Designing a minibinder against an Enterocin A Immunity superfamily protein

The target is an Enterocin A Immunity superfamily protein from Furfurilactobacillus siliginis.

Target sequence: MKQTEAIQQAAKDEVHELYNRLSQRTEQSVALLDITDVLMQVYRKIDTTERPEQLLDQLMNYIRNTSMVHHLHFSRDEEANIINLETLGTRVGFNSRSRSVVTKQEFYKLGEVVPQHSAK

Starting binder sequence: DLEKELEEVAKERKSPMSRNNFILAVLYAMTQEDEGLKQEVLERLYKAYKEILKEHGINTEKIKSFFKKYFGISD

Predicted structure:
């Protein structure tokens, strides 16, 4: 298996695990739902994107920023998935210097409906 | 000043790890109220970052000194 394909497969596995763990939480805040939506988008795209390392870098930026803003706390196992994803993005060989906060819309194509959530 | 030294460590990095995401991960860990989980996340970040630097033949002394100084984390 080529290094890039192995990294893409590992990323899919980590995204899938993280998505499942977060989706199984009893309480689902708007921020958590936004994260799982983004995880699903990344899962669908990681095998076909031209720049998998950029997609992972964007994903990790989104997760960490959203978590800080909304005071989200991840379990030990969830943090393992997140850190593994951060590490995988680096091994694809890119050192991104982006300072921009990544938003949910950046994971959707023009014309796609971006799911909206509201607090009950 | 922790934030200044964090930027210096990140700037000295010539590795492929995203400078911005490393900074964010450390800052995120510092917001955790559970000291045990906070420490575990920081230890995992240290080990992962150190391994990536080693894979690319980059000296790890600055990252080692930083984590030891601010978080008491060492090999």
């Amino acid at each position: 298996m080529k290094q890039t394909e192995a990294i893409q497969q590992a990323a899919k596995d980590e995204v899938h695990e993280l998505y499942n763990r977060l989706s199984q939480r009893t309480e689902q805040s708007v921020a958590l739902l936004d994260i799982t939506d983004v995880l699903m988008q990344v899962y669908r795209k990681i095998d076909t994107t031209e720049r998998p390392e950029q997609l992972l870098d964007q994903l990790m930026n989104y997760i960490r920023n959203t978590s800080m803003v909304h005071h989200l706390h991840f379990s030990r196992d969830e943090e393992a998935n997140i850190i593994n994803l951060e590490t995988l993005g680096t091994r694809v060989g890119f050192n991104s210097r982006s300072r921009s906060v990544v938003t949910k819309q950046e994971f959707y194509k023009l014309g796609e409906v971006v799911p909206q959530h509201s607090a009950k | 000043d922790l934030e200044k030294e964090l930027e210096e460590v990140a700037k000295e990095r010539k590795s492929p790890m995203s400078r911005n995401n490393f900074i964010l991960a450390v800052l995120y860990a510092m917001t955790q109220e559970d000291e045990g989980l906070k420490q575990e996340v920081l230890e995992r970040l240290y080990k992962a970052y150190k391994e990536i630097l080693k894979e690319h033949g980059i000296n790890t002394e600055k990252i080692k000194s930083f984590f030891k100084k601010y978080f008491g984390i060492s090999d």

Every structure and effect described here comes from a computer prediction of the complex, not from measurement.

The first step makes two swaps in binder loops, S15K and Q32Y, and predicted affinity stays about the same. The starting binder cannot be placed reliably on the target, and neither can this variant, so there are no contacts to interpret. The start remains the parent sequence, the design on which the next swaps are made.

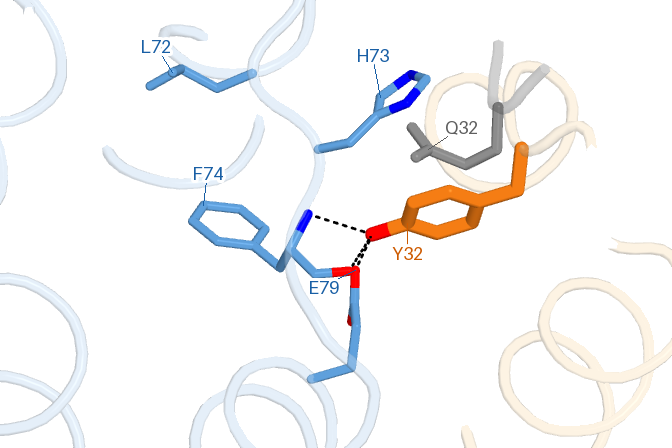
Q32Y near target His73, Phe74 and Glu79, with the old side chain in gray, the new one in orange and target residues in blue. Only one of the repeated predictions is pictured each time, with dashes for its possible hydrogen bonds; the text counts only contacts that most of the models share.

Next come Y28W in the binder's second helix and E55R in its third, and the pair comes out behind in the prediction. One enlarges an aromatic ring and the other reverses a charge, but without a dependable pose the loss is unexplained. Both are dropped.

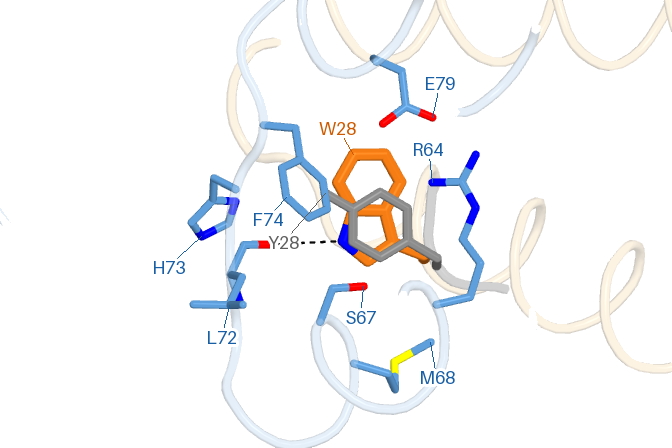
Y28W among target residues including Arg64, Met68 and His73.

L24H, in the second helix, is computed to be unfavorable. A hydrophobic side chain gives way to a polar ring, though the binder's placement is still too uncertain to say why that matters. Leu24 stays.

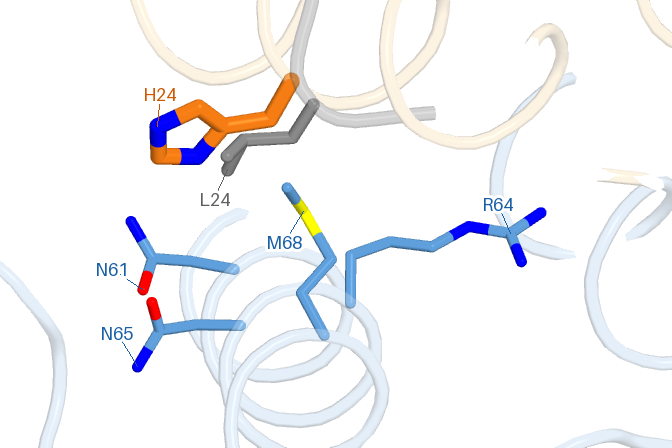
L24H beside target Asn61, Arg64, Asn65 and Met68.

When Q32Y is paired with E40D in the third helix, predicted affinity increases, and the binder takes up a well-defined pose. Its Tyr32 rests against target His73 and Glu79 and forms hydrogen bonds with Glu79 and the backbone of Phe74. Its Asp40 makes a salt bridge with target Arg76. Since Q32Y brought no gain alongside S15K, either Asp40 contributes or Lys15 masked a benefit. Both swaps enter the parent sequence.

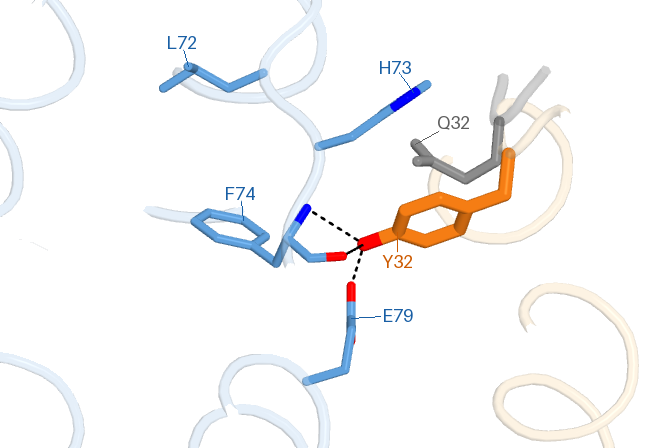
Q32Y with target Leu72, His73, Phe74 and Glu79.

Y28N comes out ahead in the prediction and is carried forward. The binder's tyrosine lay against target Arg64, Ser67, Met68, His73 and Phe74, with a hydrogen bond to the Leu72 backbone. Asparagine keeps the Met68 contact and bonds to the backbone of Arg64 instead. A compact polar group may fit against this target helix more easily than a ring, even though it touches fewer residues.

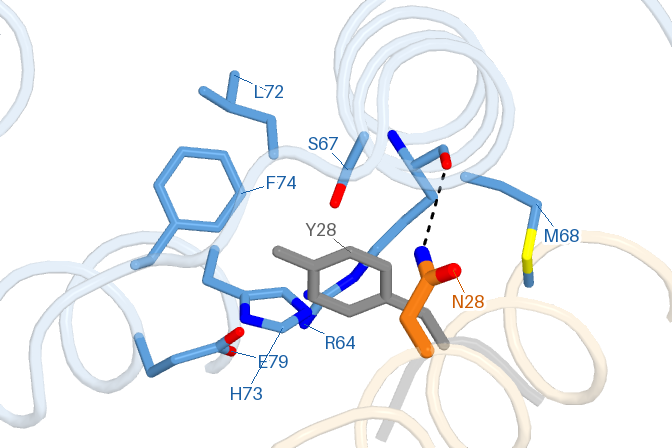
Y28N facing target residues including Arg64, Ser67, Met68 and Leu72.

Predicted affinity decreases with I52L in the third helix. Both side chains contact target Thr90, and the variant even adds packing elsewhere, from binder Met17, Ala25 and Leu27 to target Val102, Arg64 and Met68, respectively. The contacts do not explain the loss, and Ile52 is retained.

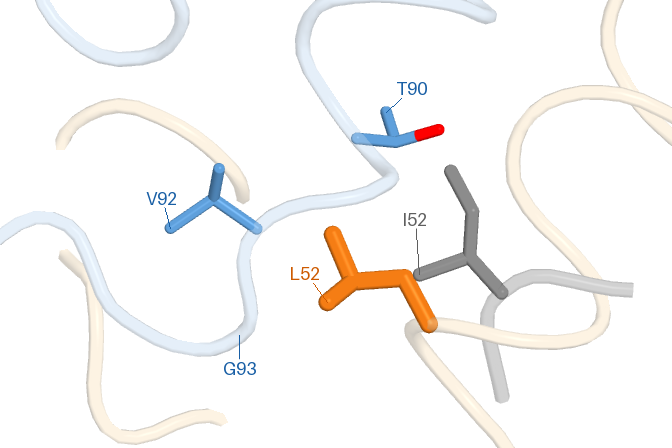
I52L near target Thr90, Val92 and Gly93, with the old binder laid onto the new pose.

The step combining M17H in the second helix with Y32F comes out far behind in the prediction. No reliable pose remains. Binder Met17 had no consistent target partner, whereas Tyr32 made hydrogen bonds that a phenylalanine side chain cannot. The missing hydroxyl is a plausible cause, but His17 may share the blame, and neither swap is kept.

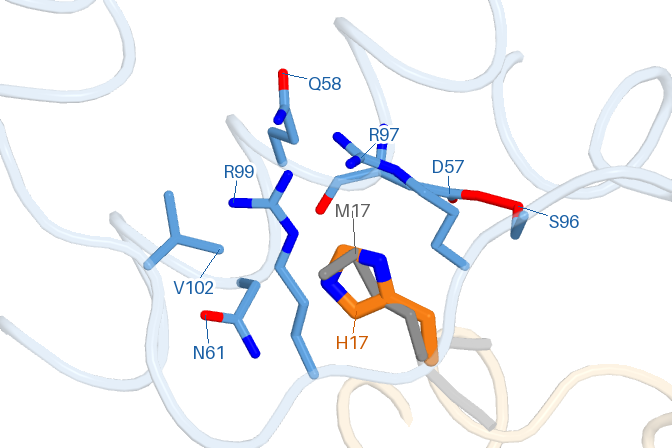
M17H amid target residues including Asp57, Asn61 and Arg99.

M17Q with L37W in the third helix is computed to be strongly unfavorable. Gln17 reaches target Asp57, and Trp37 keeps leucine's contact with target Arg76 while adding Ser75 and a hydrogen bond to the Phe74 backbone. However, binder Asn21 loses its packing with target Met60 and its hydrogen bond to Asn61, and binder Arg44 ends up near the similarly charged target Arg76. These costs may outweigh the new contacts, and the parent sequence stands.

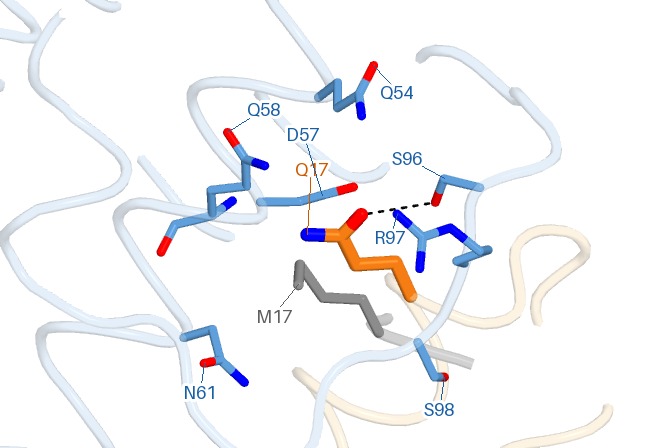
M17Q with target residues including Asp57, Asn61 and Ser98.

With K14Q in a loop and A25Y in the second helix, predicted affinity decreases sharply. Binder Lys14 had no stable contact, and Ala25 only grazed target Arg64 and Glu86. The variant has no trustworthy pose and is discarded. Perhaps tyrosine is too large for the space around Ala25, although the two swaps cannot be separated.

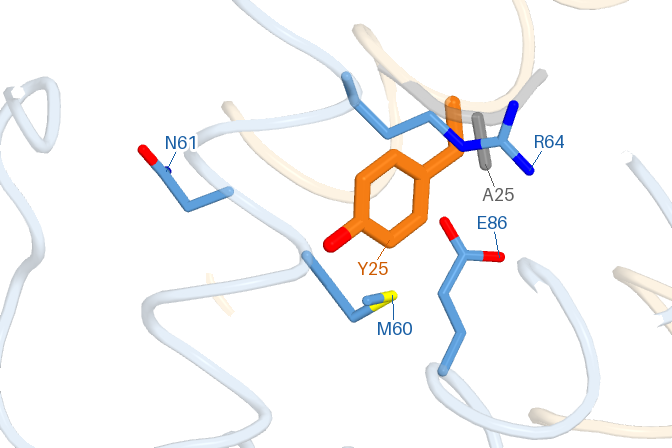
A25Y next to target Met60, Asn61, Arg64 and Glu86.

N21T and A25R, both in the second helix, together come out far behind in the prediction and are dropped. The binder's placement again becomes uncertain. Its Asn21 had packed against target Met60 and Asn61, with hydrogen bonds to Asn61 and the Asp57 backbone. Threonine may be too short to replace these bonds, and Arg25 may crowd or repel target Arg64.

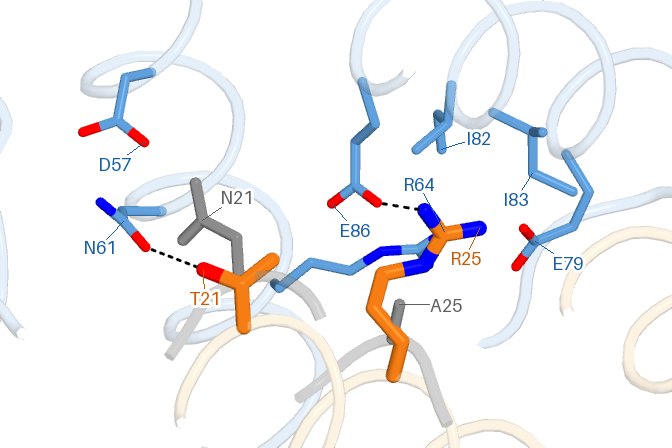
N21T and A25R with target residues including Asp57, Asn61, Arg64 and Glu86.

G36D, in the third helix, is computed to be roughly neutral. Like glycine, the aspartate only brushes target Arg76, which suggests that an opposite charge nearby is worth little unless it actually pairs. The parent sequence keeps Gly36.

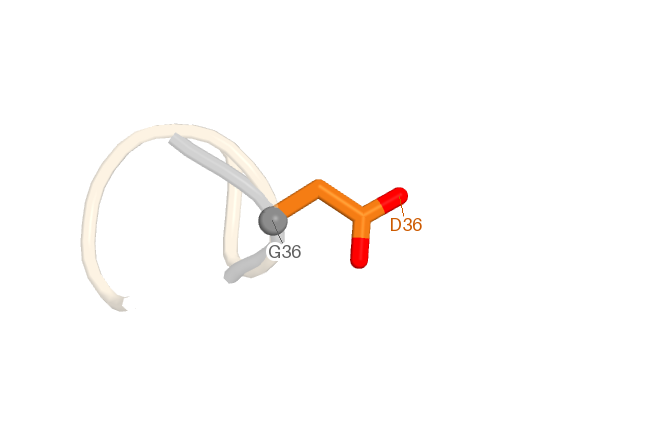
G36D, with no target residue close enough to be drawn.

Y32S decreases predicted affinity. Serine makes only glancing contact with target His73 and gives up tyrosine's hydrogen bonds to target Phe74 and Glu79. Bonds from binder Asn21 to target Asn61 and from the binder's Thr31 backbone to His73 also disappear, and new packing elsewhere apparently fails to compensate. This single swap supports a real role for Tyr32, which stays.

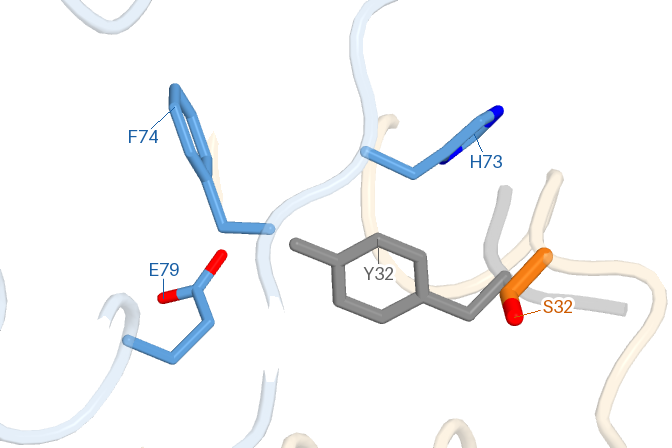
Y32S beside target His73, Phe74 and Glu79.

The swap L24F comes out behind in the prediction. Phenylalanine preserves leucine's contact with target Arg64 and extends to Asn65, while binder Ala25 and Leu27 gain packing too. The contacts therefore offer no clear reason for the loss. Leu24 is kept, having now been preferred to two different rings.

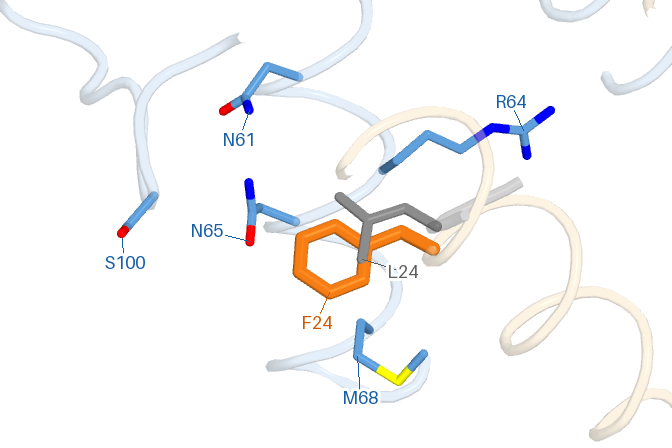
L24F near target residues including Arg64, Asn65 and Met68.

T31I, at the end of the second helix, is computed to be unfavorable and is not adopted. Binder Thr31 forms hydrogen bonds to target His73 through both backbone and side chain, while isoleucine holds no lasting contact. The small hydroxyl-bearing residue probably helps secure this end of the helix.

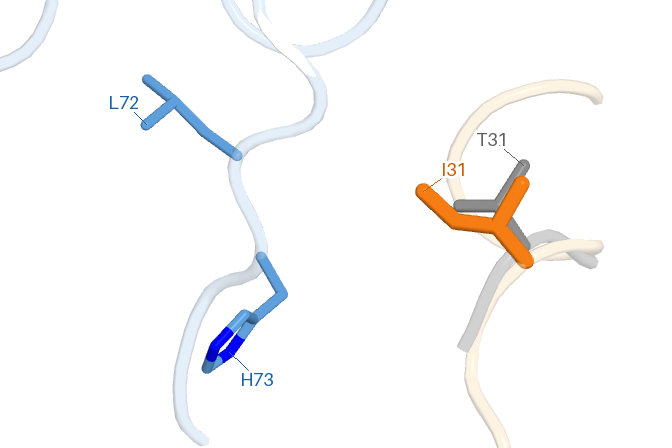
T31I alongside target Leu72 and His73.

With the loop swap R13F, predicted affinity increases greatly. Arginine had no consistent partner, but phenylalanine settles against target Thr90. Nearby, binder Lys14 now contacts target Phe94, and binder Ser18 gains both packing and a hydrogen bond with Thr90. Replacing a flexible charge with a hydrophobic ring seems to help seat this whole stretch. Phe13 joins the parent sequence.

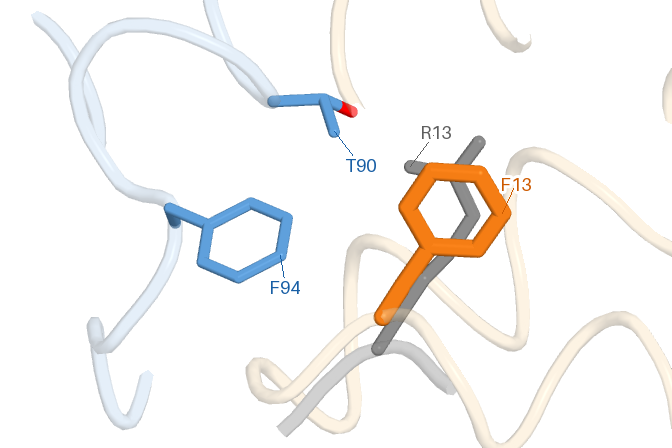
R13F with target Thr90 and Phe94.

N21A together with I52K is computed to be highly unfavorable. Ala21 lacks asparagine's hydrogen bonds to the target backbone at Asp57 and Asn61. Binder Ile52 had nestled among target Thr87, Thr90, Arg91 and Phe94, whereas lysine packs only with Thr90 and bonds to the Thr87 backbone. Binder Ser15 also loses its hydrogen bonds to target Phe94 and Ser96. Either swap could be responsible, and both are dropped.

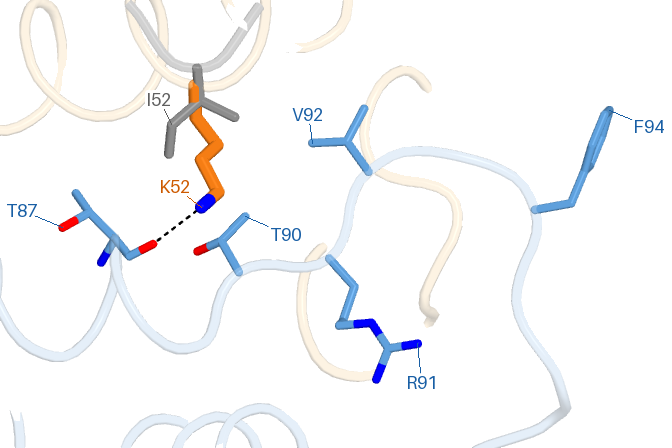
I52K among target residues including Thr87, Thr90, Arg91 and Phe94.

D40I and Y49H, both in the third helix, come out about level in the prediction. Ile40 trades the salt bridge with target Arg76 for packing against it. His49 only skims target Glu86 and Thr87, where tyrosine lay against Thr87 and Thr90, and binder Asn21 gains contact with Glu86. Both positions may be tolerant, or the effects may cancel. The parent sequence is unchanged.

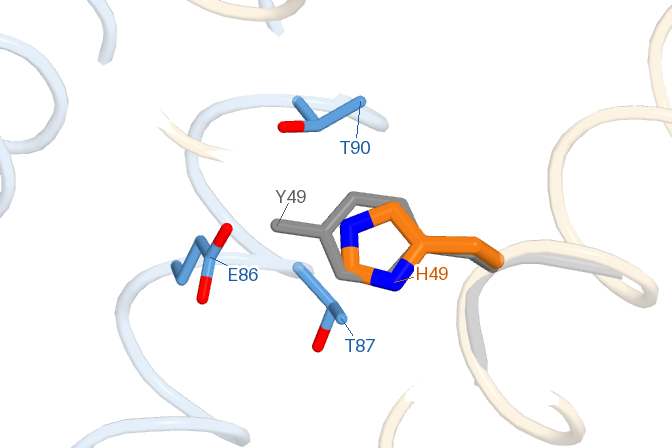
Y49H near target Glu86, Thr87 and Thr90.

Combining A25R with I52E brings a large decrease in predicted affinity, and the binder can no longer be placed with confidence. Arg25 puts bulk and positive charge where alanine sat close to target Arg64, while Glu52 puts a charge where isoleucine packed against target Thr90 and Phe94. Either could disrupt the fit, and neither is kept.

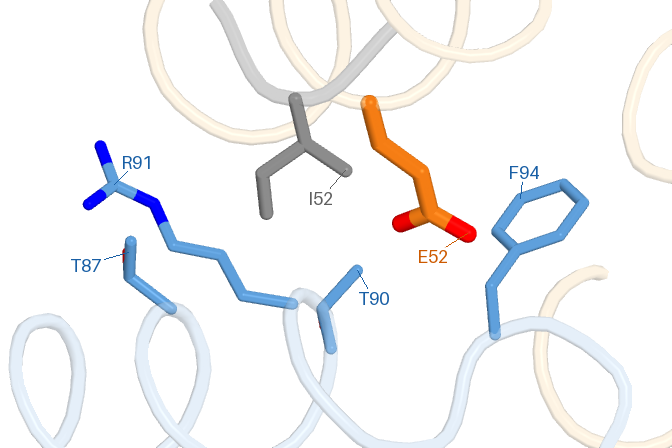
I52E beside target Thr87, Thr90, Arg91 and Phe94.

The best design overall carries R13F, Y28N, Q32Y and E40D. It comes out far ahead of the start in the prediction, with a confidently modelled interface.

Final binder sequence: DLEKELEEVAKEFKSPMSRNNFILAVLNAMTYEDEGLKQDVLERLYKAYKEILKEHGINTEKIKSFFKKYFGISD

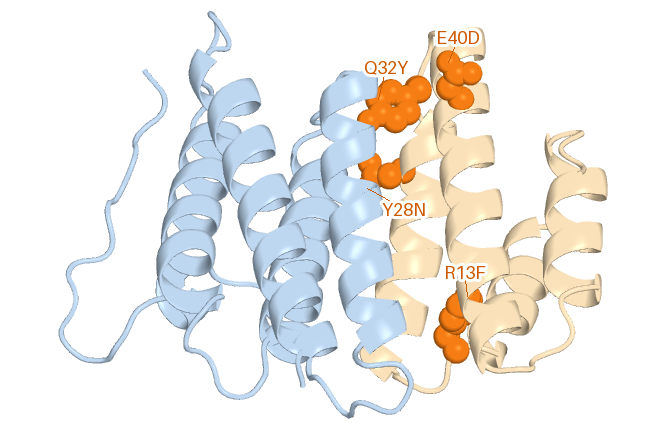
The final complex, with the target in pale blue, the binder in pale orange and side chains that differ from the start as orange spheres.

Around target Thr90 and Phe94, the predictions favor hydrophobic packing, with an aromatic ring at binder position 13 and isoleucine at 52, where even leucine does worse. Binder Ser15 and Ser18 add hydrogen bonds to this patch, and Lys14, Leu53, His56 and Ile58 gather around target Phe94. The binder's third helix also covers target Ile83 and Thr87 and forms salt bridges from Asp40 to target Arg76 and from Glu55 to target Arg91, though the first may be replaceable.

Along the target's surface from Asp57 to Glu79, the predictions mostly favor well-placed hydrogen bonds. On the binder, that means asparagine at 28, and probably at 21, to reach the target backbone, threonine at 31 for target His73, and tyrosine at 32 for target Phe74 and Glu79. Leucine is preferred at 24 against target Arg64, and binder Met17 packs between target Asp57, Asn61 and the loop around Arg99.

The predictions argue against rings at binder position 24, shrinking Tyr32 and removing the hydroxyl of Thr31. Less certainly, because the swaps came in pairs, they disfavor bulk at 25, charge at 52 and replacing Met17 or Asn21. Extra contacts alone are a poor guide, and the predictions favor additions that keep these anchors engaged.